Nanobody changes at a helical face of a DUF4298 protein

The binder covers a helical surface of the target, where a row of acidic side chains runs alongside exposed hydrophobic ones, with arginines at one end. The target is a DUF4298 domain-containing protein from Chloroflexota, possibly just one domain of it, and the binder is a 113-residue nanobody. Nothing here is measured: the structures are predictions, and every outcome is inferred from them.

Target: MLKVQIKEEYADILDPLQESVDEALHRYALEKVQTRILELEQRAQDWEERYGCSYDLFAYRTATDEEYVKQLDASAATQQWEGDLISWEFDTEALREWRRHLQKLLIK

Starting design: QVQLQESGGGLVQPGGSLRLSCAASGTILSLHANGWYRQAPGKERELVASITSKGRTLYAESVEGRFTISRDNVKNTLYLQMNSLKPEDTAMYYCRDYRSDSWGQGTQVTVSS

Structure prediction before any mutation:
């Protein structure tokens, strides 16, 4: 249990205080988590549209399929694929982490 | 056989610095992207920094401005310079060669006062 100080002016408004604060923090945290997940899901969709596949398949093909890599290298539109692979990995990790935050907020 | 060997970990106080090294054999690091990952107890392994075959560097938000990835192509060695270390940087650090999907055994970094 973490302790925080709350301005006394809120105590006259929020009654019962502990329950009111808990409800407000839960609502705010849920809103923040949902907003972040929507942003990351849009970025994931943008990657999938750019490369025409899931992250897992993209990572697999770029690691194992030399002809695929030659095609990526040969086009100005996709020659930055290594940087995109790395950025996509960061986005995938972040999405998984924020979804865990959501699960924790939904489990009382 | 691809082999990656990390070194340079240790115990350091908050605000301190460490330089990690990853010596590679059986692969040429400069031909592909490589990266540093870390795993703290009870957490999943996370990407910390990567460098592409062309030398572009990318970092996790939590370490940007404090950590620098680099590669010495003559020594076939990947580095991670870690400055302004914080207790939350405490983890086992692994290097990875993306092409071979090979990982090192890890080197422990512990940041505590």
């Amino acid at each position: 249990m973490l302790k925080v100080q709350i301005k006394e002016e809120y105590a006259d408004i929020l009654d019962p205080l502990q329950e009111s604060v808990d409800e407000a923090l839960h609502r705010y945290a849920l809103e923040k988590v949902q907003t972040r997940i929507l942003e990351l899901e849009q970025r994931a969709q943008d990657w999938e549209e750019r490369y025409g596949c899931s992250y897992d398949l993209f990572a697999y093909r770029t690691a194992t399929d030399e002809e695929y890599v030659k095609q990526l290298d040969a086009s100005a539109a996709t020659q930055q694929w290594e940087g995109d692979l790395i950025s996509w990995e960061f986005d995938t990790e972040a999405l998984r982490e924020w979804r865990r935050h959501l699960q924790k907020l939904l489990i009382k | 056989q691809v082999q990656l060997q990390e070194s340079g970990g240790g115990l350091v106080q908050p605000g301190g610095s460490l330089r990690l090294s990853c010596a590679a054999s059986g692969t040429i690091l400069s031909l592909h992207a490589n990266g540093w990952y870390r795993q703290a107890p009870g957490k999943e392994r996370e990407l910390v920094a990567s460098i592409t075959s062309k030398g572009r560097t990318l970092y996790a938000e939590s370490v940007e401005g404090r950590f620098t990835i680099s590669r010495d192509n003559v020594k076939n060695t990947l580095y991670l310079q870690m400055n302004s270390l914080k207790p939350e940087d405490t983890a086992m650090y692994y290097c990875r060669d993306y092409r071979s999907d090979s990982w090192g055994q890890g080197t422990q970094v512990t940041v505590s006062s």

Numbering runs sequentially along each chain and follows no antibody scheme. At the start, the binder's A33, T52 and S53 gather around target E82, while its S50 and L58 rest against target I86. Framework residues L47 and A60 cover target F90, and binder Y37 and R96 engage target E89. Toward the edges, binder E44 forms salt bridges with the target's R96 and R100, and binder R99 forms one with target E66. Each variant is built on the working design, the best so far, and compared with it.

S53->Q, in CDR2, ranks far worse. The serine hydrogen-bonds to target E82 and also takes part in a backbone hydrogen bond with it. With glutamine, the prediction cannot place the binder reliably. Glutamine can donate hydrogen bonds too, but its polar group sits farther from the backbone, which suggests that the geometry here matters as much as the polarity.

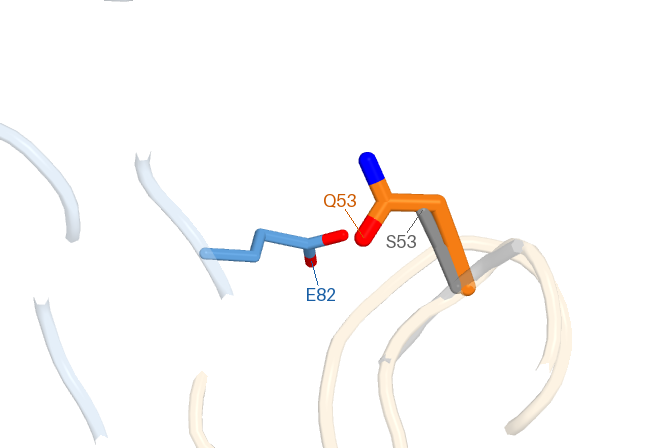
S53->Q is overlaid on the earlier pose near target E82, with the old side chain gray, the new one orange and target residues blue. The close-ups each come from a single predicted structure, whose polar contacts are dashed; some don't hold up in repeat predictions, and the text doesn't count them.

Y98->S, in CDR3, also ranks far worse. The tyrosine only grazes target A63, L85, I86 and E89, yet the serine variant has no dependable pose. Such light contacts do not explain so large a drop, though serine is plausibly too short to reach across to the helix.

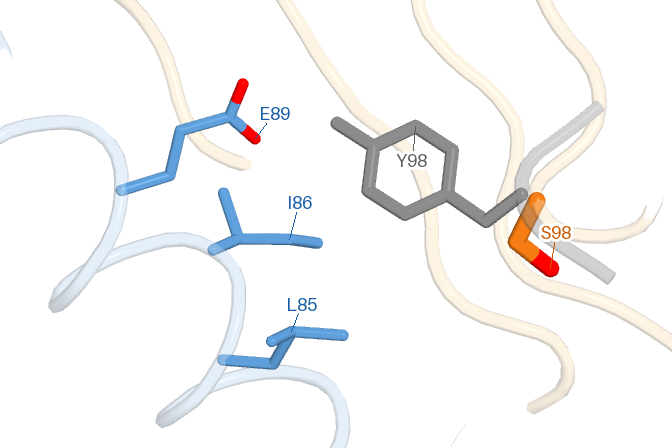
Y98->S is overlaid on the earlier pose beside target L85, I86 and E89.

With S50->G in CDR2, the design ranks better. The serine lies against target I86, whereas glycine hardly reaches it. Elsewhere, binder Y98 now settles against target L85, so the benefit may come from a small adjustment in how the binder sits. This variant becomes the working design.

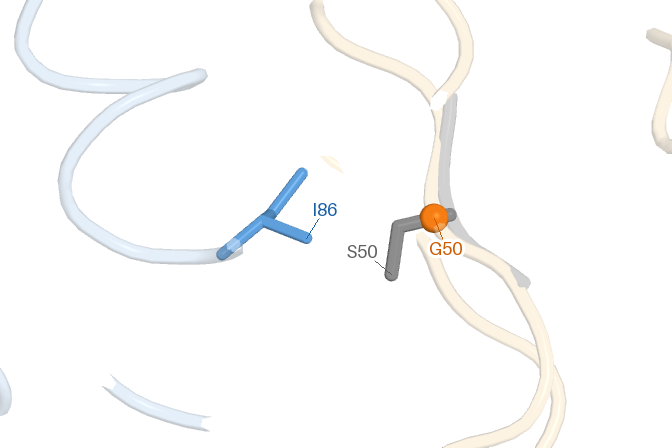
S50->G is shown next to target I86.

R99->G leaves the ranking about where it was. This CDR3 arginine leans on target A63, hydrogen-bonds to its backbone and forms a salt bridge with E66, while glycine keeps no lasting contact. A new salt bridge between binder E61 and target R36 may compensate, or the arginine's contacts at the rim may be worth little. R99 is kept.

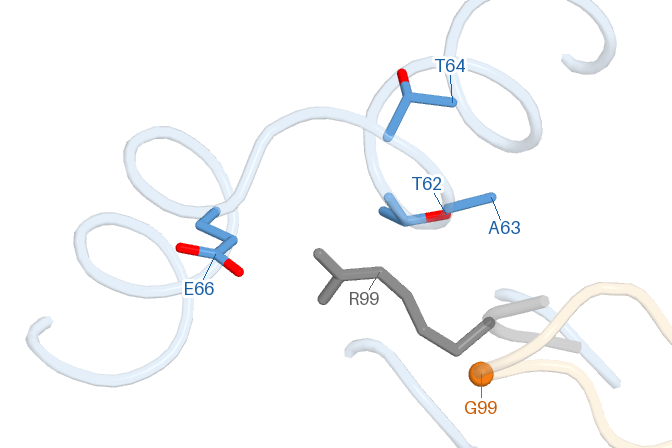
R99->G is shown with target T62, A63, T64 and E66.

The combination T52->S/S53->T/R96->L/Y98->W ranks far worse, and its placement on the target is uncertain. In the working design, binder T52 and S53 hold target E82, binder R96 pairs with E89, and Y98 meets L85 and hydrogen-bonds to E89. Leucine removes a positive charge and tryptophan removes a hydroxyl, so support for E89 probably suffers just as the fit around E82 is altered. No single change can be blamed.

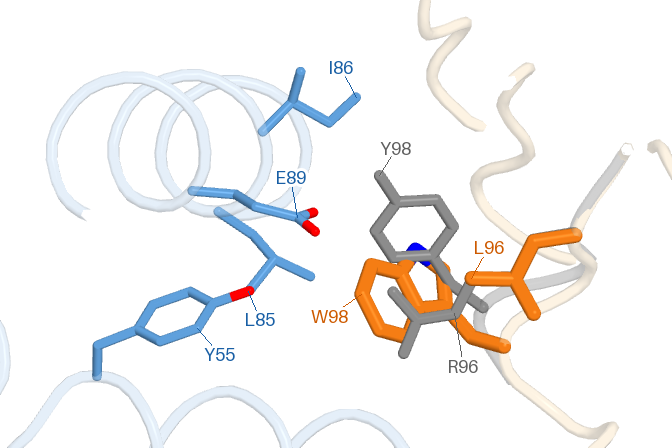
Y98->W and R96->L are overlaid on the earlier pose near target Y55, L85, I86 and E89.

L58->Y makes no real difference to the ranking. Leucine at this CDR2 position rests on target I86, and tyrosine keeps that contact while extending over G83. A glycine leaves an open spot on a helix where a ring can lie, but the extra coverage brings no evident gain. The working design keeps leucine.

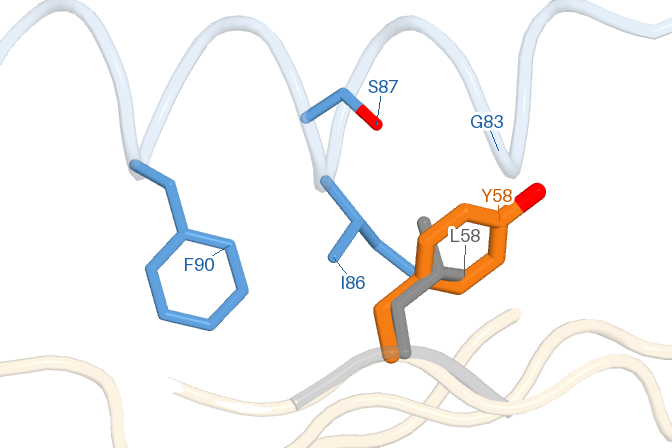
L58->Y is shown with target G83, I86, S87 and F90.

R56->S/L58->V/Y59->W/R99->I ranks far worse, with no reliable arrangement of the two chains. Beforehand, binder R56 skims target Q80 and G83, L58 covers I86, Y59 brushes F90, and R99 engages A63 and E66. Since glycine is tolerated at 99, losing the arginine's contacts is unlikely to be the whole cause. A shorter side chain over I86 or added bulk at 59 could contribute, but their effects cannot be separated.

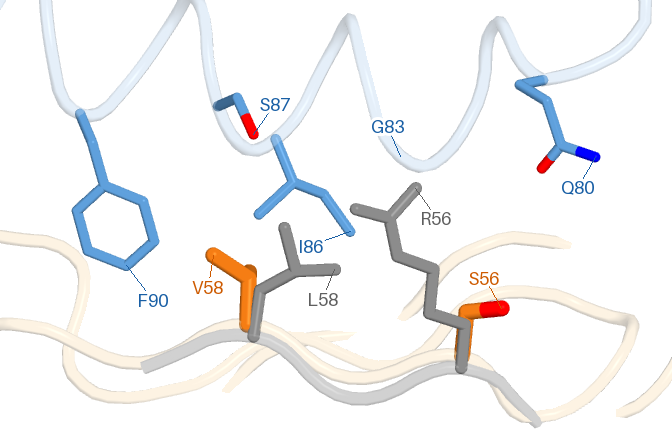
L58->V and R56->S are overlaid on the earlier pose near target Q80, G83, I86, S87 and F90.

For I51->V/T52->D/L58->F/R96->M, the result is again a far worse ranking, although contacts can still be read. Binder V51 grazes target I86 as isoleucine does, and F58 spreads from I86 onto G83 and F90. D52 stays against target E82, putting two negative charges together, and M96 loses the salt bridge to E89. These charge changes are the likeliest causes, though neither is isolated, and the broader hydrophobic contact does not rescue the variant.

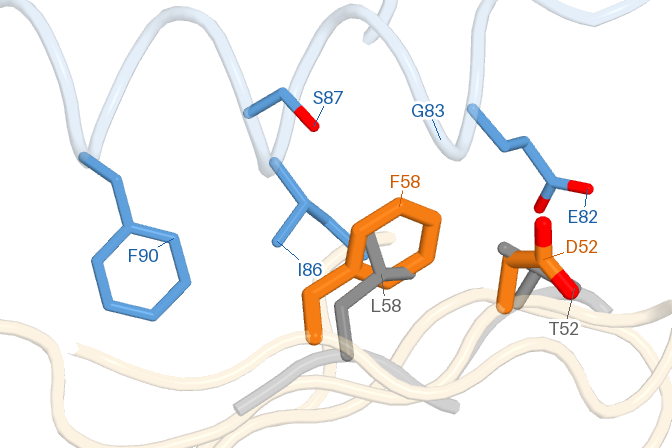
L58->F and T52->D are shown with target E82, G83, I86, S87 and F90.

After Y59->S, the design ranks about the same. Both residues make only glancing contact with target F90, so the ring appears to add little to the interface. The backbone hydrogen bond between binder A33 and target E82 drops out without an obvious penalty. The change is not carried forward.

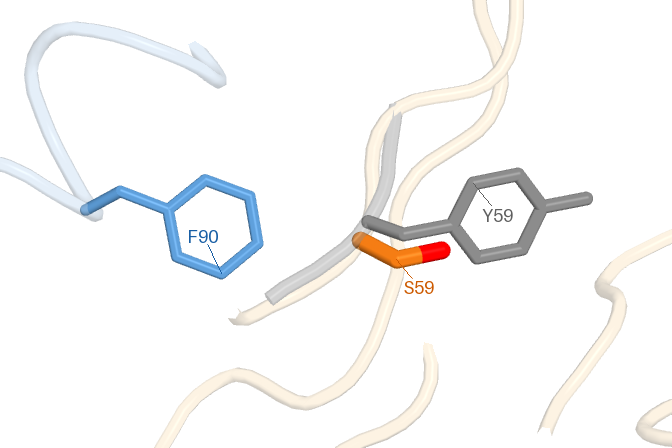
Y59->S is shown beside target F90.

Y98->R ranks better. Tyrosine lies against target L85 and hydrogen-bonds to E89, and arginine keeps the L85 contact while turning the hydrogen bond into a salt bridge. Its long stem and charged tip seem well matched to a leucine sitting near a glutamate. CDR1 gains contacts too, with binder H32 against target T62 and W81 and binder A33 against E82. The working design now carries G50 and R98.

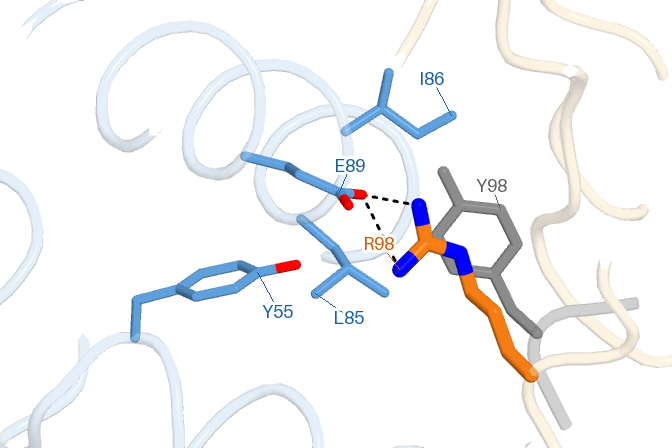
Y98->R is shown with target Y55, L85, I86 and E89.

On this new background, L58->Y ranks level with the working design. Tyrosine again adds target G83 to the I86 contact, and binder H32 picks up target A63. The repeat suggests that leucine and tyrosine serve about equally well here, and L58 stays.

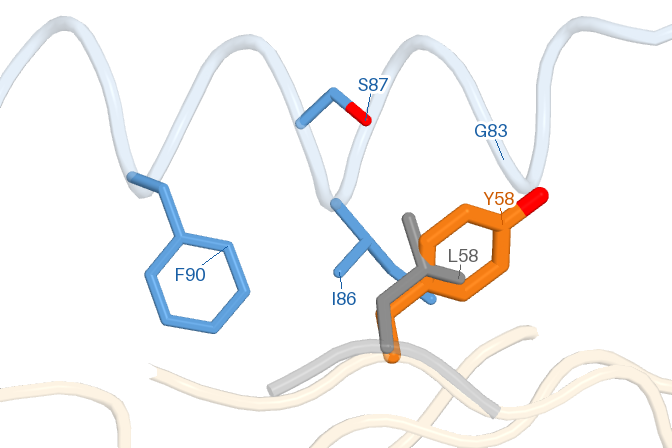
L58->Y, in the design carrying R98, is shown with target G83, I86, S87 and F90.

T52->K ranks far worse. The compact threonine nestles against target E82, and with lysine the binder no longer finds a trustworthy position. A positive charge beside a glutamate looks attractive, but the long chain probably does not fit where binder A33 and S53 already close around that residue.

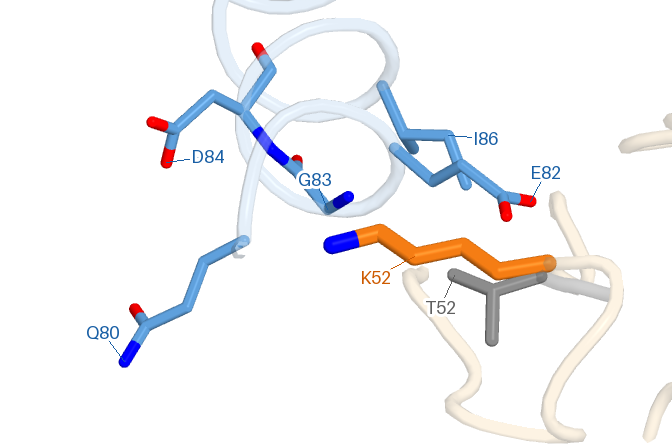
T52->K is overlaid on the earlier pose near target Q80, E82, G83, D84 and I86.

The variant H32->N/S53->H/R96->Y/R99->F falls to a far worse rank and yields no convincing pose. It replaces the histidine that meets target T62 and W81 and the serine that hydrogen-bonds to E82. It also removes two binder arginines, which at this stage only brush target E89 (from position 96) and A63 and E66 (from 99). The earlier result with glutamine makes position 53 a suspect, but lost positive charge or the new rings may matter as well.

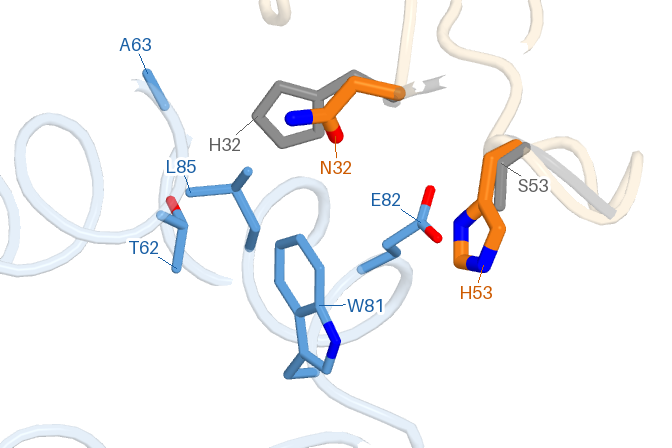
H32->N and S53->H are overlaid on the earlier pose near target T62, A63, W81, E82 and L85.

G50->N/R56->E/L58->Y/S100->T ranks better. Binder N50 restores close contact with target I86, and Y58 covers G83 and I86. E56 gives up the arginine's faint touch on G83, and position 100 has no persistent contact before or after. Binder H32 gains target A63, while A33 loses its close fit against E82. Fuller coverage of I86 may help, but L58->Y alone is neutral and the other changes are not tested singly, so the credit belongs to the set. It also shows that position 50 need not be tiny. All four changes enter the working design.

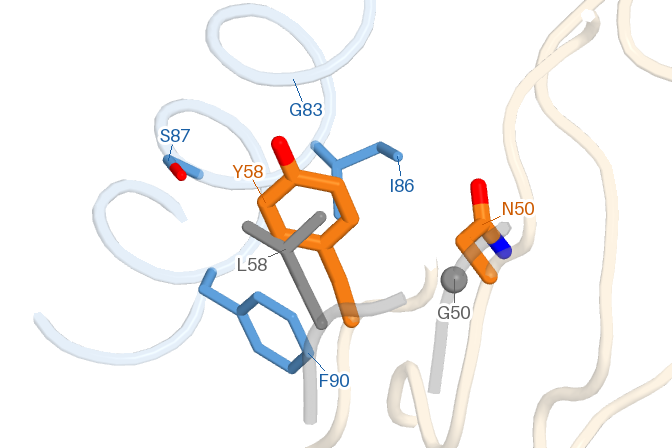
L58->Y and G50->N are shown with target G83, I86, S87 and F90.

R98->K ranks worse. Lysine preserves the salt bridge to target E89 but loses the contact with L85, and binder H32 trades its fit against target T62 for a hydrogen bond to that residue's backbone. Charge alone therefore seems insufficient at 98, where arginine's broad, flat end may help it reach both residues. R98 is retained.

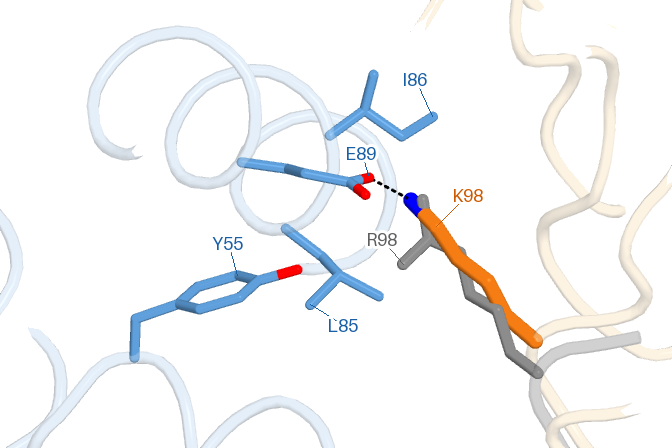
R98->K is shown with target Y55, L85, I86 and E89.

N50->V/S53->E/Y58->D/R98->K ranks far worse, and the model cannot settle on how it docks. The original binder residues cover target I86 and G83 (N50 and Y58), hydrogen-bond to E82 (S53), and span L85 and E89 (R98). K98 is already a setback alone. In addition, E53 would face a like charge and D58 would put a carboxylate over a hydrophobic patch, both plausible reasons for the larger drop.

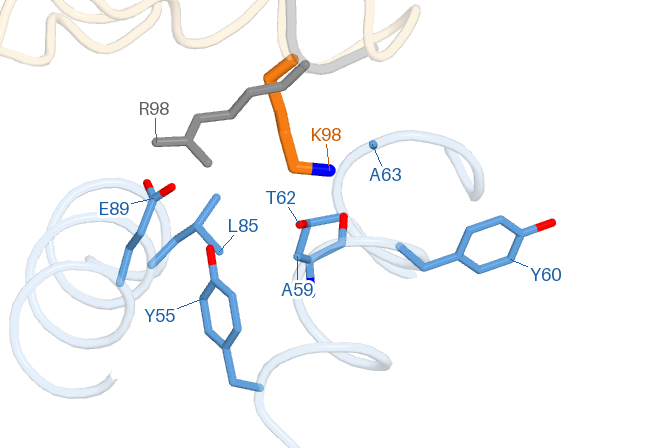
R98->K, from the combined variant, is overlaid on the earlier pose near target Y55, T62, A63, L85 and E89.

The best design overall is the working design left standing, which differs from the start by S50->N/R56->E/L58->Y/Y98->R/S100->T. It ranks far better than the starting design, and its interface is predicted with confidence.

Final design: QVQLQESGGGLVQPGGSLRLSCAASGTILSLHANGWYRQAPGKERELVANITSKGETYYAESVEGRFTISRDNVKNTLYLQMNSLKPEDTAMYYCRDRRTDSWGQGTQVTVSS

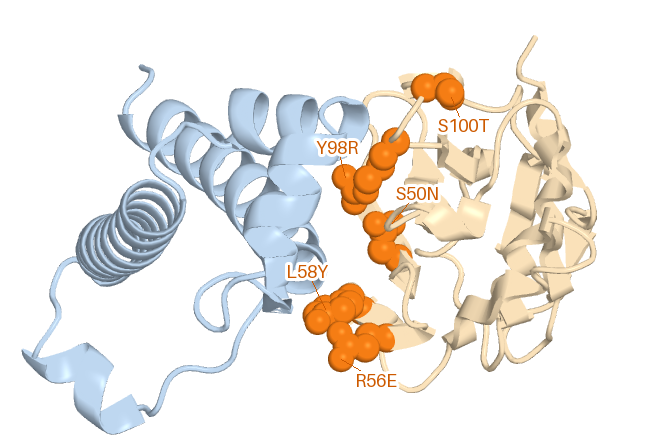
The final complex is shown with the target pale blue, the binder pale orange and the side chains that differ from the start as orange spheres.

The predictions favor a binder that meets the target's two central glutamates in different ways. Target E82 is best served by the short polar side chains of binder T52 and S53, with a backbone hydrogen bond from A33 nearby. Target E89 suits a hydrogen bond from binder Y37 and positive charge from binder R96 and R98. Position 98 has the clearest preference, for an arginine that also lies against target L85.

Around these, the favored designs cover target I86 with leucine or tyrosine at binder position 58, beside glycine or asparagine at 50. Binder H32 sits against target T62, A63 and W81. Binder L47 and A60 cover target F90, and binder E44 pairs with target R96, although these framework positions are never varied. Binder positions 59 and 99 each accept a much smaller residue with little effect.

The predictions argue against long side chains at binder positions 52 and 53, and against serine or lysine in place of a residue at 98 that reaches both L85 and E89. With less certainty, because the evidence comes from combined changes, they also discourage acidic residues facing target E82 or I86 and the loss of the binder's arginine at 96.